# Side-chain swaps in a minibinder against a Post-SET domain-containing protein

The target was a bacterial Post-SET domain-containing protein.

Target sequence: MIYPYELETGKGYPGEKDFTVNHCEIQGDGIYTKRPFKKGEMVARMTGIAVPYILQHTLQITPNLHLYDPHFSGLLLHSCDPLVCLDMNKLEIWALQDIAEGEALTMDYASTEDILFKQFPCACGSVNCRKWITGRKEPINEMGRKYLADLERKCG

Starting binder sequence: GKVEQAKEILEEIIEEAIENGFDFEEEGISYEEVMDALDEVLEELGYSEEDEEELSQDEIDEILSALVIKLLPKFGSKAKKLKDHIAEYMRQ

Predicted complex (target, then binder):
Amino acid sequence: MIYPYELETGKGYPGEKDFTVNHCEIQGDGIYTKRPFKKGEMVARMTGIAVPYILQHTLQITPNLHLYDPHFSGLLLHSCDPLVCLDMNKLEIWALQDIAEGEALTMDYASTEDILFKQFPCACGSVNCRKWITGRKEPINEMGRKYLADLERKCG
Amino acid sequence: GKVEQAKEILEEIIEEAIENGFDFEEEGISYEEVMDALDEVLEELGYSEEDEEELSQDEIDEILSALVIKLLPKFGSKAKKLKDHIAEYMRQ
Repeated sequence: MIYPYELETGKGYPGEKDFTVNHCEIQGDGIYTKRPFKKGEMVARMTGIAVPYILQHTLQITPNLHLYDPHFSGLLLHSCDPLVCLDMNKLEIWALQDIAEGEALTMDYASTEDILFKQFPCACGSVNCRKWITGRKEPINEMGRKYLADLERKCG
Repeated sequence: GKVEQAKEILEEIIEEAIENGFDFEEEGISYEEVMDALDEVLEELGYSEEDEEELSQDEIDEILSALVIKLLPKFGSKAKKLKDHIAEYMRQ
């Protein structure tokens, strides 16, 4: 089961028919598809608990209101060239491109989050990979500055 | 009771939002729609007008969370001030 409780059927909420949670030691838990999705298809409807603060597994609705979902939406992995986008006004997840069966669902964390719970390194491999991931309205922290300096030294 | 208290809490939140510039007509959202959504949330969560006890903070947070989730499809990007005041109430 994706959620430890029942959700209304026929509304687009995610279930184990279409998704599975898999653990990756490098990236942690992620959501993987069990069937393909077409570009422009609604992948899933989101749900969770609205909270007034940032926690691990929250997604920003407004700067002061966040959706906490440690079971599905909050487990989406980051990519700088993501497979899905999130409409946090309607709580919907949409395919940005064709998605094959067995793929990890990825979003760009900076597309929803002004400030991340935790900044982190990225090696998604995209042409436009930012290497260090922050929210869209926060500076790179000390760990990020060190990481980027070390990376530039190795490549320079 | 719990139902009446929930309605009073939401009314307080709405009043504060209006004082800070929220306008139902400009947003295209009716007061009745918001209060009807609360009634639906209360029924779904199992609260009864016969409840004589007061809501706990956990129950208040549960109700407001469910209300936000129910109203988001209707609001889209609208009613940011209302959503912010709900969040402020939950922080107390």

Every structure and effect reported here came from computational prediction, not measurement.

## 1. A87Y and R91L

Swapping A87Y and R91L into the starting design gave a much poorer predicted binder. In binder helix 4, A87 had rested against target N64 and L65, while R91, in the following loop, had touched target P52 and hydrogen-bonded to its backbone. The mutant could not be placed reliably. Crowding by tyrosine or loss of the arginine's bond may have been responsible.

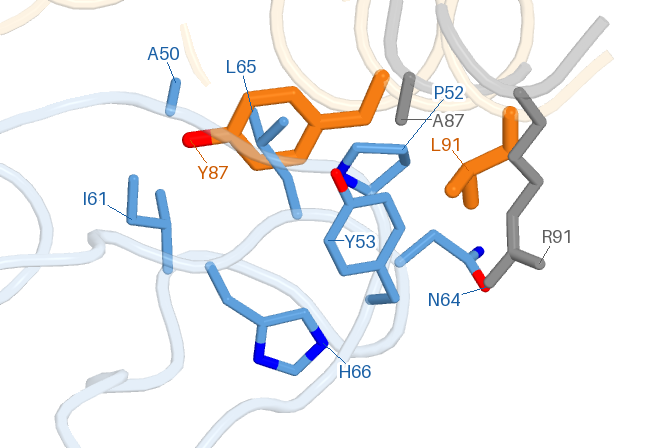
A87Y and R91L laid onto the earlier pose, with old side chains gray, new ones orange, and target residues including P52, N64 and L65 blue. Only one of the repeated predictions is pictured each time, with dashes for its possible hydrogen bonds; only those that persist from model to model count as bonds in the text.

## 2. S77A

Predicted affinity was essentially unchanged by S77A, and the swap was not kept. Serine and alanine at this helix 4 position both only grazed target N89, suggesting that the hydroxyl contributed little.

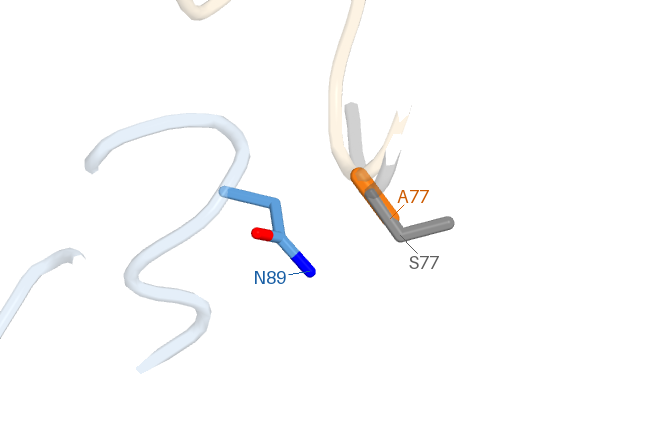
S77A beside target N89.

## 3. S65A and G76Y

With S65A and G76Y, predicted affinity decreased sharply. S65, in binder helix 3, had lain against target strand residue A50 and hydrogen-bonded to its backbone, whereas the binder's loop residue G76 had scarcely reached target N89. No dependable pose emerged. Alanine removed a hydroxyl and tyrosine put a large ring in place of a flexible glycine, so either could have done the damage.

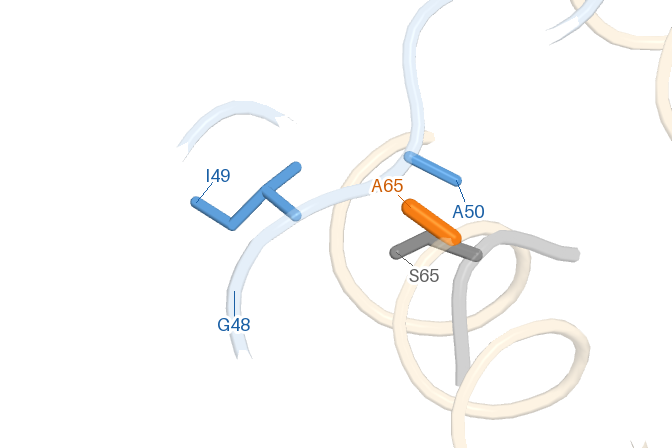
S65A near target G48, I49 and A50.

## 4. S65G and V68I

The mutant carrying S65G and V68I, both in helix 3, was a poorer predicted binder. G65 still hydrogen-bonded to target A50, backbone to backbone, and I68 met target A50 and L65 as valine had. Binder E62 and I69 gained contact with target I49, but binder D84 lost its hydrogen bond to target T62. That loss, or glycine's weak tendency to form helices, may have outweighed the added packing.

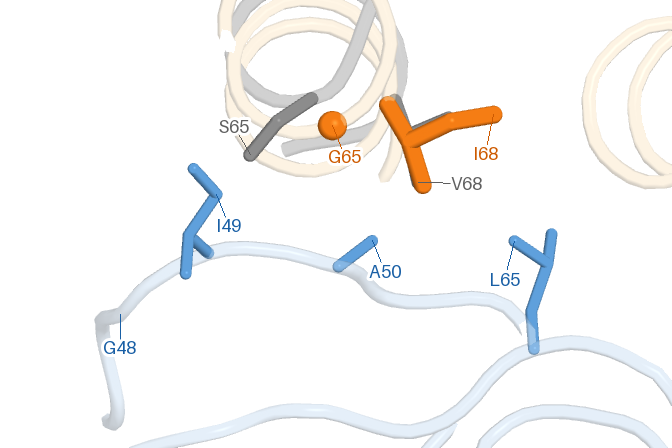
S65G and V68I with target G48, I49, A50 and L65.

## 5. V68S and L72S

Together, V68S and L72S greatly decreased predicted affinity. These helix 3 positions had covered nonpolar target residues, V68 meeting A50 and L65, and L72 meeting I61 and L91. The binder now sat differently, with S68 making no lasting contact and S72 just brushing target Y13. Small polar serines were probably ill suited to burying that hydrophobic surface, although their separate effects were not resolved.

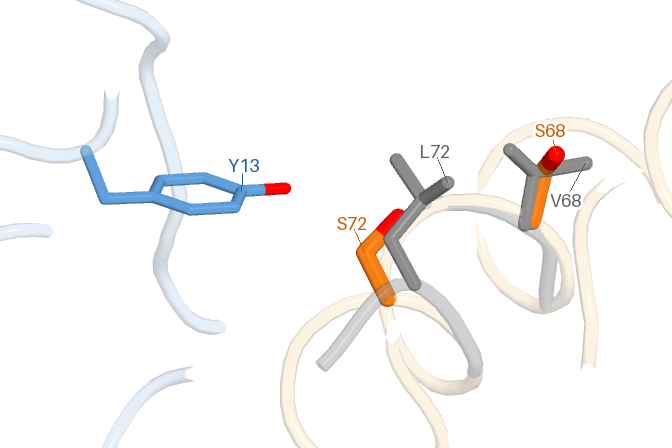
V68S and L72S near target Y13, with the old binder laid onto the new pose.

## 6. I69K

The single swap I69K produced a far poorer predicted binder. In helix 3, I69 had leaned on target L91, and with lysine there the complex had no trustworthy arrangement. In this sequence context, a flexible, charged side chain apparently could not make up for the lost nonpolar contact.

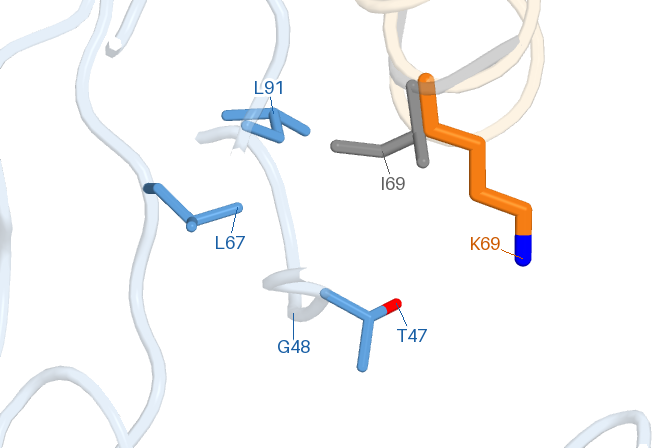
I69K laid onto the earlier pose, near target T47, G48, L67 and L91.

## 7. L72Y and M90P

Combining L72Y with M90P caused a large decrease in predicted affinity. Binder L72 had nestled against target I61 and L91, and M90, in the terminal loop, against target P52. The mutant's position was uncertain. Tyrosine may have been too bulky for the leucine's site, or proline may have distorted the loop while removing methionine's reach.

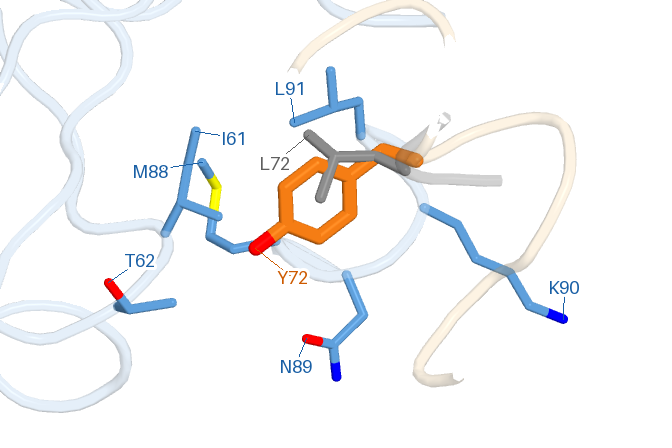
L72Y laid onto the earlier pose, among target I61, M88, N89 and L91.

## 8. R91K

R91K left predicted affinity about level and was not carried forward. Lysine preserved the loop's contact with target P52 but not the hydrogen bond to its backbone, while binder D84 gained a bond to target N64. The arginine's bond therefore seemed either dispensable or offset by the new one.

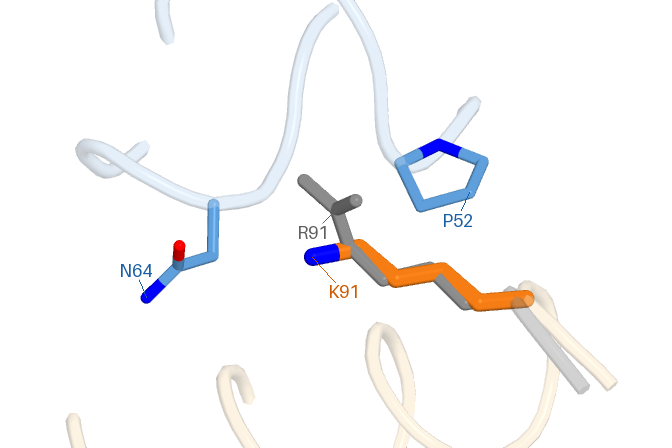
R91K with target P52 and N64.

## 9. L72F and D84N

Pairing L72F with D84N made a much poorer predicted binder. Binder L72 had contacted target I61 and L91, and D84, in helix 4, had hydrogen-bonded to target T62. No convincing complex was obtained. Although both swaps were chemically modest, a rigid ring might have fitted badly, or a neutral amide might have accepted hydrogen bonds less well than the carboxylate.

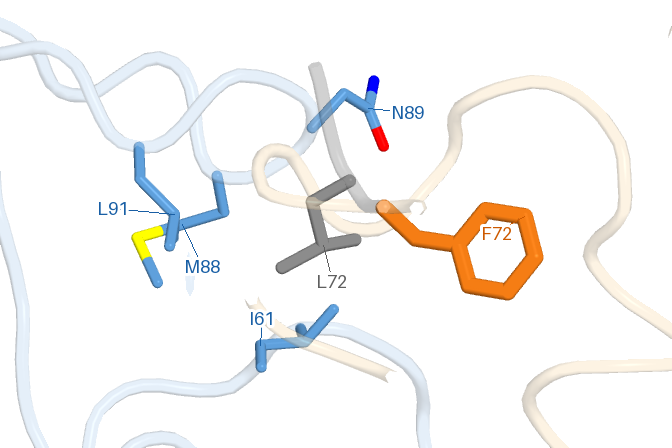
L72F laid onto the earlier pose, beside target I61, M88, N89 and L91.

## 10. A87L and M90L

When A87L and M90L were introduced, predicted affinity decreased steeply. Binder A87 had sat against target N64 and L65, and binder M90 against target P52, but the mutant had no well-defined pose. As with A87Y, a larger residue at 87 may have lacked room, though neither enlargement was tested alone.

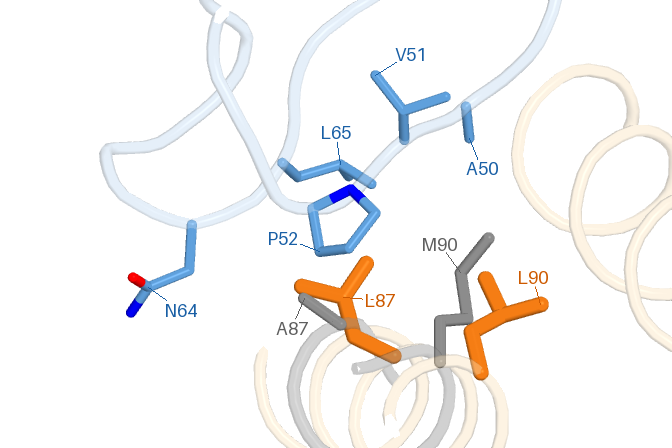
A87L and M90L near target A50, P52, N64 and L65.

## 11. G76V and D84Q

The G76V and D84Q mutant was a far poorer predicted binder, leaving the starting design as the running best. Binder G76 had skimmed target N89 and D84 had bonded to target T62; their replacements could not be located with confidence. Branched valine may have strained the loop, or the longer, uncharged glutamine may have disrupted the hydrogen bond.

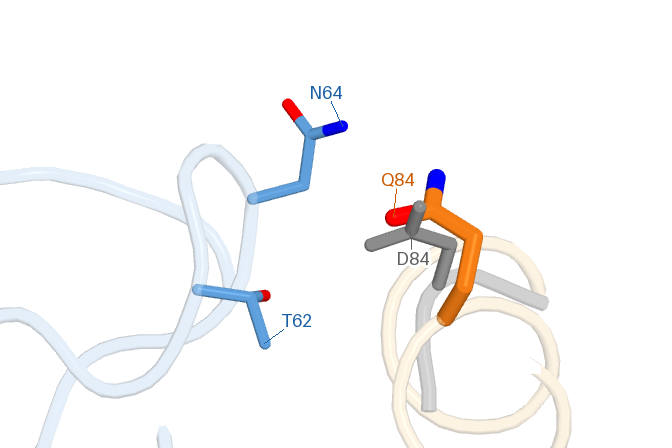
D84Q beside target T62 and N64.

## 12. I69K and K83V

The I69K and K83V mutant was a far better predicted binder and became the running best. In helix 3, K69 exchanged isoleucine's contact with target L91 for packing against target G48 and a hydrogen bond to its backbone. In helix 4, K83 had lightly touched target T62, L65 and N89, and V83 was similarly peripheral to I61, T62 and L65. Elsewhere, binder L72 gained contact with target N89, and binder K80 settled against target I61 and bonded to its backbone.

Because I69K alone had been very damaging, K83V made the difference when K69 was present. Valine perhaps suited the nonpolar surroundings better than lysine, letting the helices sit where K69 and K80 could reach backbone carbonyls. K83V was never tried alone, so whether K69 added anything remained unknown.

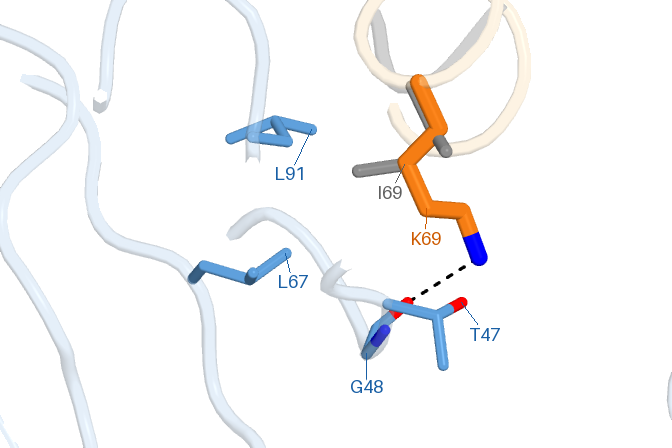
I69K with target T47, G48, L67 and L91.

## 13. E88L

Adding E88L to the new running best decreased predicted affinity greatly, and the swap was discarded. E88, in helix 4, had hardly touched target N64, whereas leucine pressed against it. A hydrophobic group may have been a poor neighbour for that polar amide, but the contacts did not explain the size of the loss.

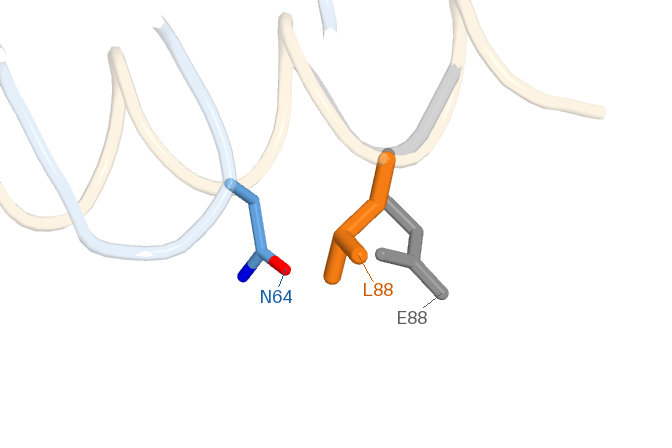
E88L beside target N64.

## 14. E88K

With E88K, predicted affinity increased, and this mutant became the running best. Glutamate had brushed target N64, while lysine made no persistent target contact. However, binder D84 gained a hydrogen bond to the backbone of target N64, binder A87 moved its packing from target L65 to P52, and binder M90 reached target A50. Binder R91 no longer rested on P52. The benefit was thus probably indirect, perhaps arising from the charge reversal or a small adjustment of helix 4.

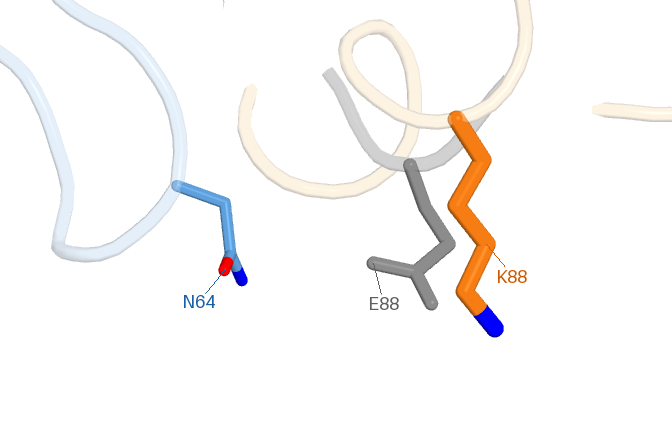
E88K beside target N64.

## 15. M90Y

M90Y yielded a much poorer predicted binder and was not retained. The loop's methionine had covered target A50 and P52. Tyrosine kept both contacts, added target L65 and hydrogen-bonded to the A50 backbone. Meanwhile binder V83 lost the packing it had by then made against target L65, and binder A87 shifted from target P52 back to L65. The ring may have won its contacts by displacing its neighbours.

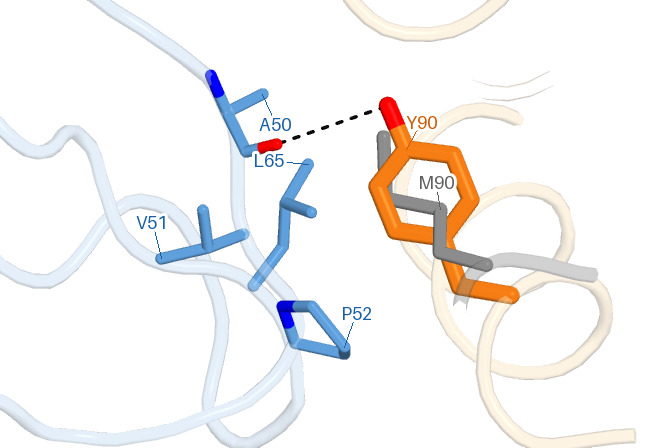
M90Y among target A50, V51, P52 and L65.

## The final design and the target's preferences

The best design was mutant 14, which carried I69K, K83V and E88K. It was a far better predicted binder than the starting design, with a confidently modelled interface.

Final binder sequence: GKVEQAKEILEEIIEEAIENGFDFEEEGISYEEVMDALDEVLEELGYSEEDEEELSQDEIDEILSALVKKLLPKFGSKAKKLVDHIAKYMRQ

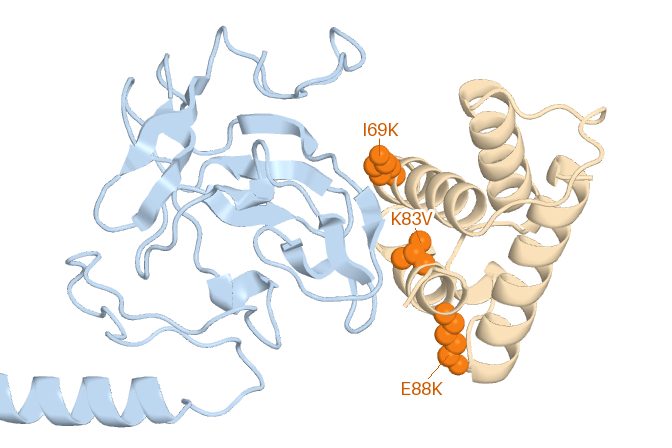
The final complex, with the target pale blue, the binder pale orange, and side chains that differ from the start as orange spheres.

The predictions favored a core of aliphatic binder side chains: V68 on target A50 and L65, L72 on target I61, N89 and L91, and V83 on target L65. Small A87 and flexible M90 extended this packing to target P52. Around the core, they favored polar side chains able to reach the target's backbone, with S65 bonding to A50, K69 to G48, K80 to I61 and D84 to N64. K80 also bonded to the side chain of target N89, and D84 to those of target T62 and N64. Lysine was preferred at binder position 88, but was accepted at 69 only alongside V83.

Binder positions 77 and 91 tolerated conservative swaps. The predictions disfavored leucine at 88 and tyrosine at 90, even though both made new contacts. On the weaker evidence of paired swaps, they also argued against serines at 68 and 72, aromatic rings at 72, added bulk at 76 or 87, and replacing S65 or D84.